Scientist: What surface does this minibinder cover on limonene-1,2-epoxide hydrolase?

The target: MTEGSPTDLVDAFYRAYNAQDAAAATALYAQDGWHQEGDSGPRRDGQAALQQGLERFFVMLPDAHWLVRETVTCGGTVAVVYTLTGRLGIDIGGSPTRGKPIELAGIHMFQLGENSIAGTRDYWDIREFQRQIKGENA

The starting binder: MTLESLYEYAERFYKEVGGAPELEEFLRELKAVMNDPSLSPEERERKLKKGFEKFLRLFFDHFGIVV

Predicted starting complex, target first:
Amino acid sequence: MTEGSPTDLVDAFYRAYNAQDAAAATALYAQDGWHQEGDSGPRRDGQAALQQGLERFFVMLPDAHWLVRETVTCGGTVAVVYTLTGRLGIDIGGSPTRGKPIELAGIHMFQLGENSIAGTRDYWDIREFQRQIKGENA
Amino acid sequence: MTLESLYEYAERFYKEVGGAPELEEFLRELKAVMNDPSLSPEERERKLKKGFEKFLRLFFDHFGIVV
């Protein structure tokens, strides 16, 4: 019987994410694994699309670090509350945003298969991200 | 950031991703705000904030970013 606890896959996921190792992260997914950004973005399917998308994210935030705050497990589902930190590596939206620090709370939802991640969802506040990269705060 | 700088950035991004219809519509909407003399400074700033939020969603969607 192939072994792997739900927390082993999730621990490996954050180890890969915190090392900016897109290949190691996507290798944890099933071949047809998927990712969904909240409710507003398209679903991304397959390891190739996941790896490319994660590589692009690491260009945007090359020192991204997820600090795991809480983990809740129920059956094949794991929810993780995290704090994401890093500094922007690019300019976005016509502003000199490179170098701006990011500190965002969020939730990853994992759907786990027997020996792989079937899919993930990520929930975070894009308006808070916008506020942080604009540098405006009343 | 200004409406003009956001428009210019969004226009370059539109070309980079090969001409998505929702980005084309976004550009038209932003241009209409830029050219509307009836908007107060406060209304322009509110529309800029909403426009930037919409742009960020389109940016993440069309750039294929995974988090």
């Amino acid at each position: 019987m192939t072994e792997g606890s739900p927390t082993d896959l999730v621990d490996a996921f954050y180890r890969a994410y915190n090392a900016q190792d897109a290949a190691a992260a996507t290798a944890l997914y099933a071949q047809d694994g998927w990712h969904q950004e909240g409710d507003s973005g398209p679903r991304r399917d397959g390891q190739a699309a996941l790896q490319q998308g994660l590589e692009r994210f690491f260009v945007m935030l090359p020192d991204a670090h997820w600090l795991v705050r809480e983990t809740v497990t129920c059956g094949g589902t794991v929810a993780v509350v995290y704090t994401l930190t890093g500094r922007l590596g690019i300019d976005i939206g016509g502003s000199p945003t490179r170098g701006k620090p990011i500190e965002l709370a969020g939730i990853h939802m994992f759907q786990l298969g027997e020996n792989s991640i079937a899919g993930t969802r990520d929930y975070w506040d894009i308006r808070e991200f916008q506020r942080q990269i604009k540098g405006e705060n009343a | 950031m200004t409406l003009e700088s956001l428009y210019e950035y969004a226009e370059r991004f539109y070309k980079e991703v090969g001409g998505a219809p929702e980005l084309e519509e976004f550009l038209r909407e932003l241009k209409a705000v830029m050219n509307d003399p009836s908007l107060s400074p406060e209304e322009r700033e509110r529309k800029l904030k909403k426009g930037f939020e919409k742009f960020l969603r389109l940016f993440f969607d069309h750039f294929g970013i995974v988090v």

Colleague: The binder's first helix lies against the target's D91 to G94 loop. Its third helix meets the target helix carrying I126 and Q130, and its tail reaches in among target L50, F57 and H108. All structures and outcomes here are computed, and none reflects a measured affinity. Each design is compared with the reference, the best so far.

Scientist: What does D61K+V67M do?

Colleague: It is predicted to bind far more tightly and becomes the reference. K61, in the third helix, stays against target P42 and adds a backbone hydrogen bond to target R44. In the tail, M67 loses contact with target Y17 and D122 but reaches W124. Flexible methionine may suit those aromatic surroundings, though the substitutions cannot be credited separately.

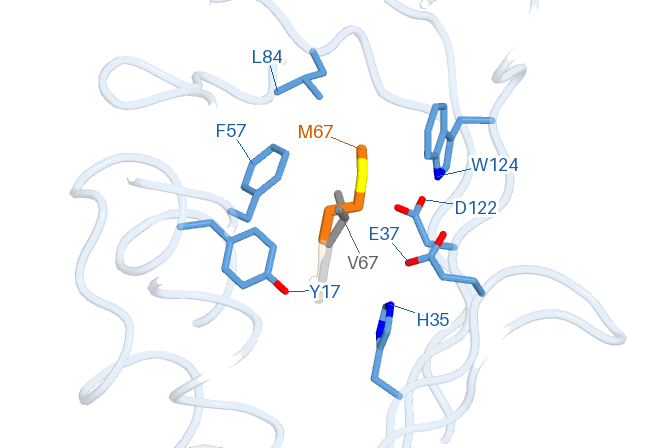
V67M, old side chain gray and new orange, with target residues including Y17, F57 and W124 in blue. Only one of the repeated predictions is pictured each time, with dashes for its possible hydrogen bonds; the text follows the consensus of the predictions, so the two can differ.

Scientist: And F63M, at the end of the third helix?

Colleague: It is predicted to improve binding and is carried forward. Methionine touches target R56 and hydrogen-bonds to it through the backbone, just as phenylalanine does. Small shifts elsewhere, such as binder V66 meeting target L54, may help, but the local contacts don't explain the gain.

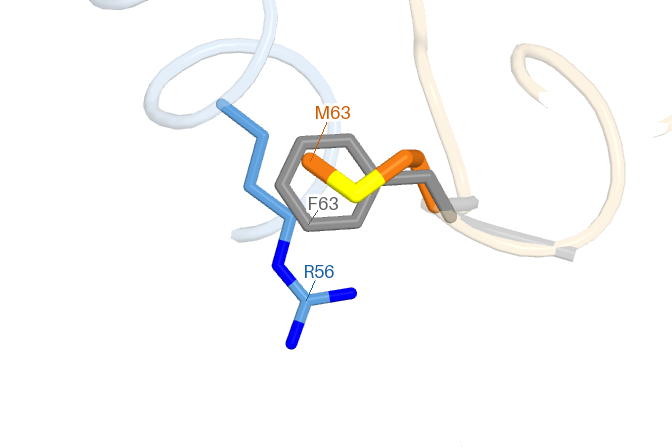
F63M beside target R56.

Scientist: What about K50L+E53D, earlier in that helix?

Colleague: The pair is predicted to be deleterious. L50 removes a positive charge near target R127 but finds no steady contact. The shorter D53 trades a salt bridge with target R127 for one with K134, and binder K49 and F52 lose target Q130. Those losses may outweigh any relief from repulsion.

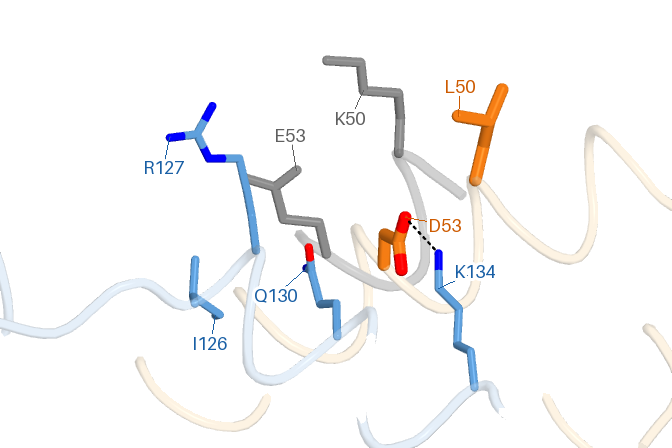
K50L+E53D near target R127, Q130 and K134.

Scientist: How does L6F fare in the first helix?

Colleague: It is predicted to be neutral, so leucine stays. Either side chain rests against target G93, and the larger ring finds no additional partner.

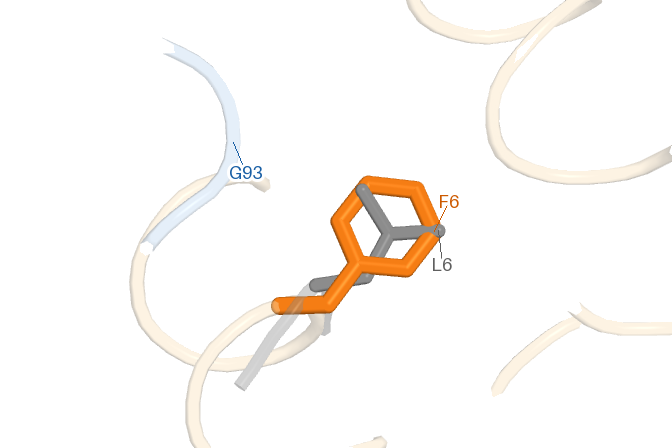
L6F beside target G93.

Scientist: What happens with Y9S+M67F?

Colleague: That design is predicted to bind more weakly. F67 gains contacts, including target E37, M60 and D122. In the first helix, however, S9 loses tyrosine's hydrogen bond to the target D91 backbone and its contact with I92, bonding to target G94 instead. Losing the ring along that loop may cost more than the tail gains.

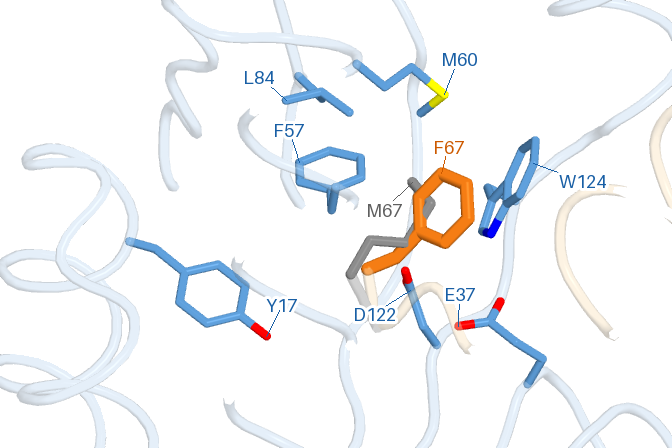
M67F among target E37, F57, M60, D122 and W124.

Scientist: And Y9H+K61R?

Colleague: It is expected to reduce affinity sharply. R61 keeps lysine's charge and contacts, while H9 leaves target D91 and I92 and bonds to the G94 backbone. That suggests histidine lacks the reach of tyrosine, although an effect of arginine can't be excluded.

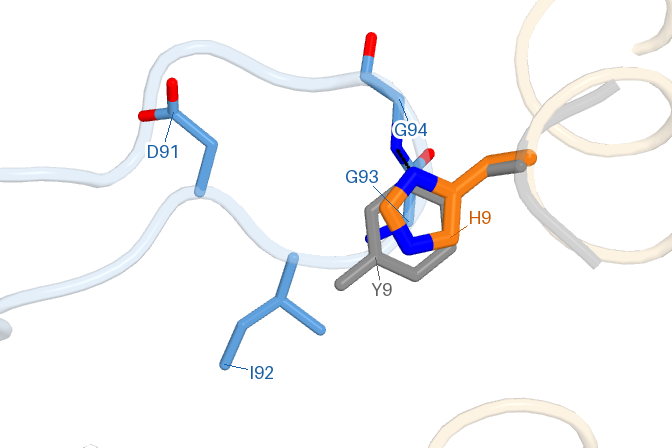
Y9H along the target loop from D91 to G94.

Scientist: What does F60I do in the third helix?

Colleague: Predicted binding is about the same, and the reference keeps phenylalanine. Isoleucine retains the backbone bond to target R44 and the contact with W124, while losing target M60, I126 and F129. A smaller hydrophobic side chain apparently suffices here.

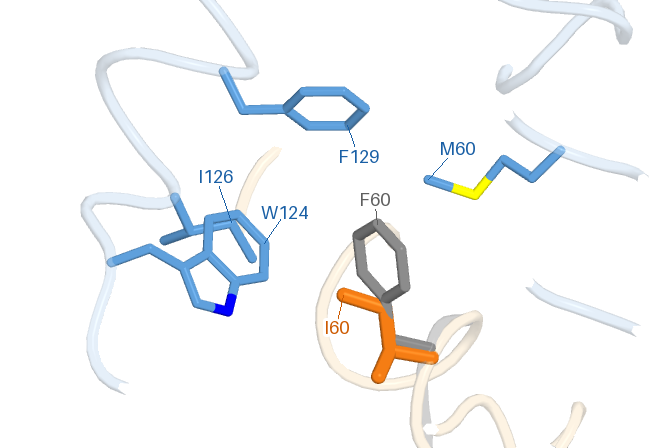
F60I near target M60, W124, I126 and F129.

Scientist: How about F52V+V66W?

Colleague: It is predicted to impair binding severely, and the binder cannot be placed reliably. In the reference, F52 in the third helix lies against target Q130, I133 and K134, while the tail's V66 nestles among target H35, L50, G53 and L54. Valine might leave a gap at the first site and tryptophan might overfill the second, but that is conjecture.

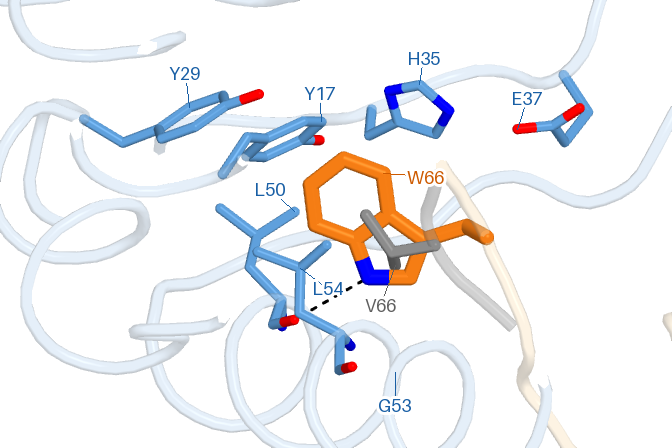
V66W with target H35, L50, G53 and L54.

Scientist: What comes of R57A+M67I?

Colleague: Much weaker binding is predicted. In the third helix, A57 sheds a like charge near target R127 but only grazes I126, which arginine leans on. I67 keeps target F57 and W124 and adds backbone bonds to Y17 and E37. Lost helix packing or an awkward branched side chain in the tail could be responsible, and the contacts don't settle which.

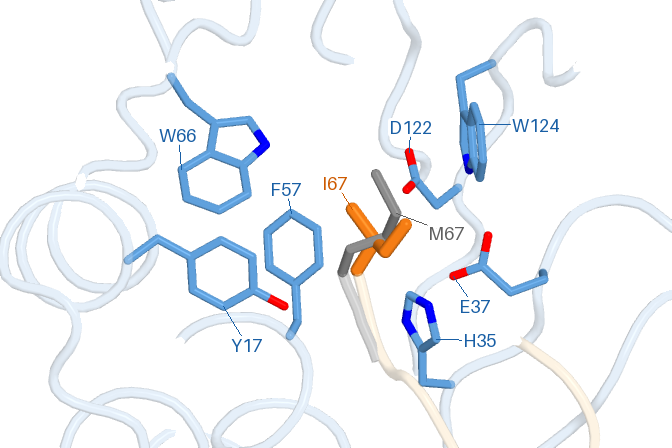
M67I among target Y17, E37, F57 and W124.

Scientist: And F60N+G64Q?

Colleague: The combination is predicted to be strongly deleterious, with no dependable bound arrangement. Polar asparagine replaces a ring that meets hydrophobic target M60, W124 and F129. Glutamine replaces the glycine that starts the tail and bonds to target R44. Burying a polar group or restricting the backbone could each be costly.

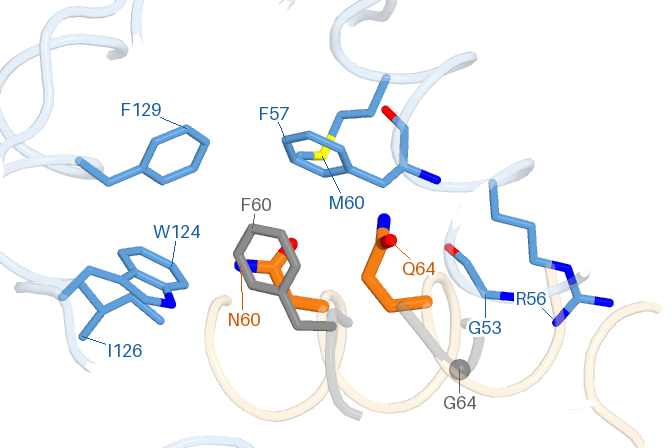
F60N+G64Q laid onto the reference's pose, near target R56, F57, M60 and W124.

Scientist: What about M1P+K49D?

Colleague: This pair is expected to enhance affinity and joins the reference. The binder's first residue only brushes the target either way. In the third helix, D49 keeps the backbone bond to target Q130 and adds a side-chain hydrogen bond to it, plus a salt bridge with target K134. The charge reversal is the likelier explanation, though it isn't isolated.

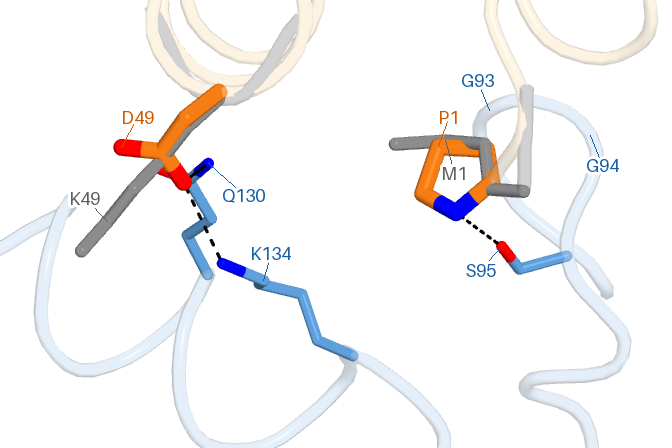
M1P+K49D with target G93, G94, S95, Q130 and K134.

Scientist: How does F59L+G64S compare?

Colleague: It is predicted to impair binding. F59, in the third helix, sits against target I92, which the smaller leucine hardly reaches. S64 keeps the backbone bond to target R44 and also rests against it, but binder M63 loses its packing with target R56. Looser packing on the helix may account for the decline.

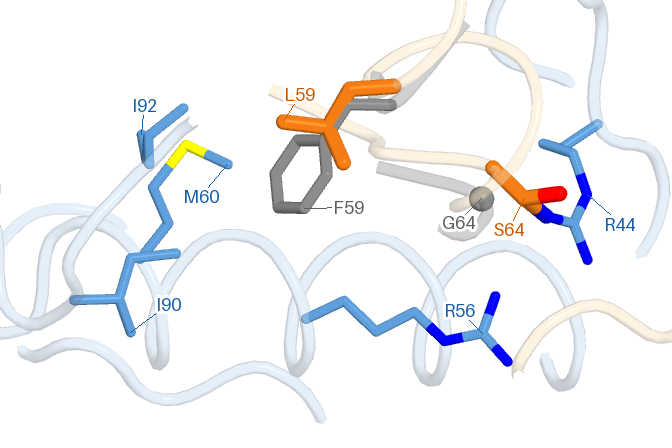
F59L+G64S near target R44, R56 and I92.

Scientist: And D49E+F60W?

Colleague: Affinity is expected to stay roughly level, so neither is kept. E49 preserves the salt bridge with target K134 but loses the side-chain bond to Q130. W60 keeps phenylalanine's hydrophobic partners and adds target E37. Both may be tolerated, or their effects may cancel.

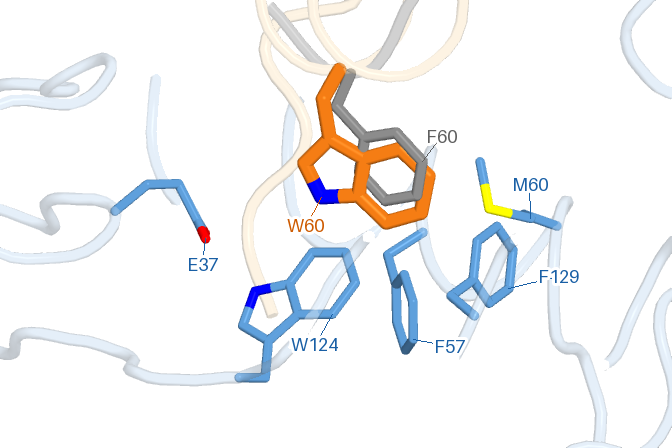
F60W among target E37, M60, W124 and F129.

Scientist: What does Y9N+I65H do?

Colleague: It is predicted to bind far more weakly. N9 touches target G93 and G94 but loses D91 and I92. In the tail, H65 meets target R56 and F57 as isoleucine does, though with a more polar side chain. Reduced coverage of the loop and a poorer hydrophobic match could both contribute.

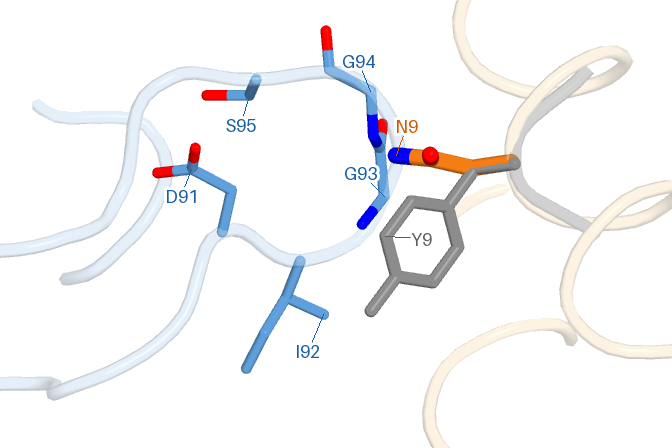
Y9N along the target loop from D91 to S95.

Scientist: How about G64E?

Colleague: It is predicted to be neutral, and glycine stays. Glutamate gives up the backbone bond to target R44 but lies against that residue and forms a salt bridge with target R56. The exchange seems even, which suggests glycine isn't essential.

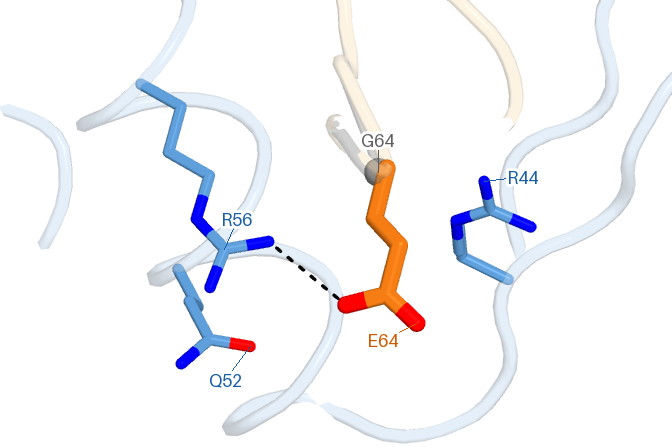
G64E near target R44, Q52 and R56.

Scientist: What happens with P1L+Y9Q?

Colleague: It is expected to reduce affinity. L1 stays peripheral, just skimming target K134. Q9 lacks tyrosine's contacts with target D91 and I92, and binder D49 loses its side-chain bond to target Q130. A flexible amide probably covers the loop less well than a flat ring.

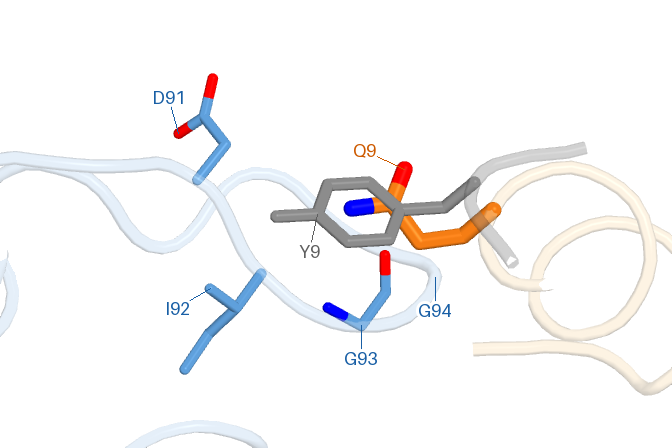
Y9Q beside target D91, I92, G93 and G94.

Scientist: And Y9V+V66S?

Colleague: It is predicted to impair binding greatly. V9 touches only target G93, and binder S5 and L6 lose their hold on that loop. S66 keeps the backbone bond with target G53 but loses H35, R44, L50 and L54. Two separate anchors seem to loosen together.

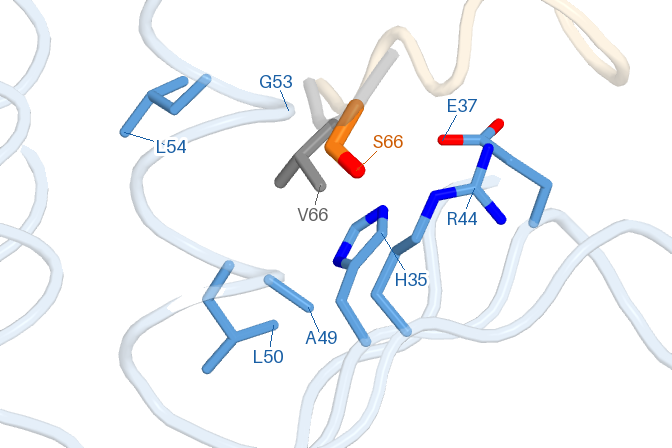
V66S among target H35, R44, L50, G53 and L54.

Scientist: Which design ranks best overall?

Colleague: The one carrying M1P+K49D+D61K+F63M+V67M, which is predicted to bind far more tightly than the start and has a confidently modelled interface.

Its sequence: PTLESLYEYAERFYKEVGGAPELEEFLRELKAVMNDPSLSPEERERKLDKGFEKFLRLFFKHMGIVM

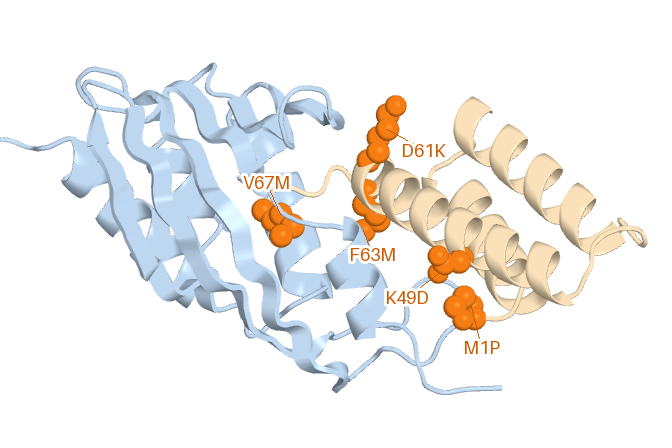
The final complex, target pale blue and binder pale orange, with side chains that differ from the start as orange spheres.

Scientist: So what does this target want from a binder?

Colleague: In the first helix, the predictions favor Y9, lying along the target's glycine-rich loop and bonding to the D91 backbone. Every design replacing it fares worse, though each carries a second substitution.

In the third helix, they favor an acidic residue at 49 near target K134, hydrophobic F52, L56 and F59, and methionine at 63. Binder position 60 accepts hydrophobic side chains of several sizes against target W124. K61 and the tail's flexible M67 are favored as a pair, along with compact, nonpolar V66 beside target L50 and L54. Binder positions 6 and 64 allow some variety.

With the caution that paired substitutions share the blame, the predictions argue against shortening binder residues 52, 53, 57 or 59, putting polar groups at 60 or 65, and making 66 bulky or polar. Extra contacts at the tip of the tail don't appear to compensate for contacts lost along the helices.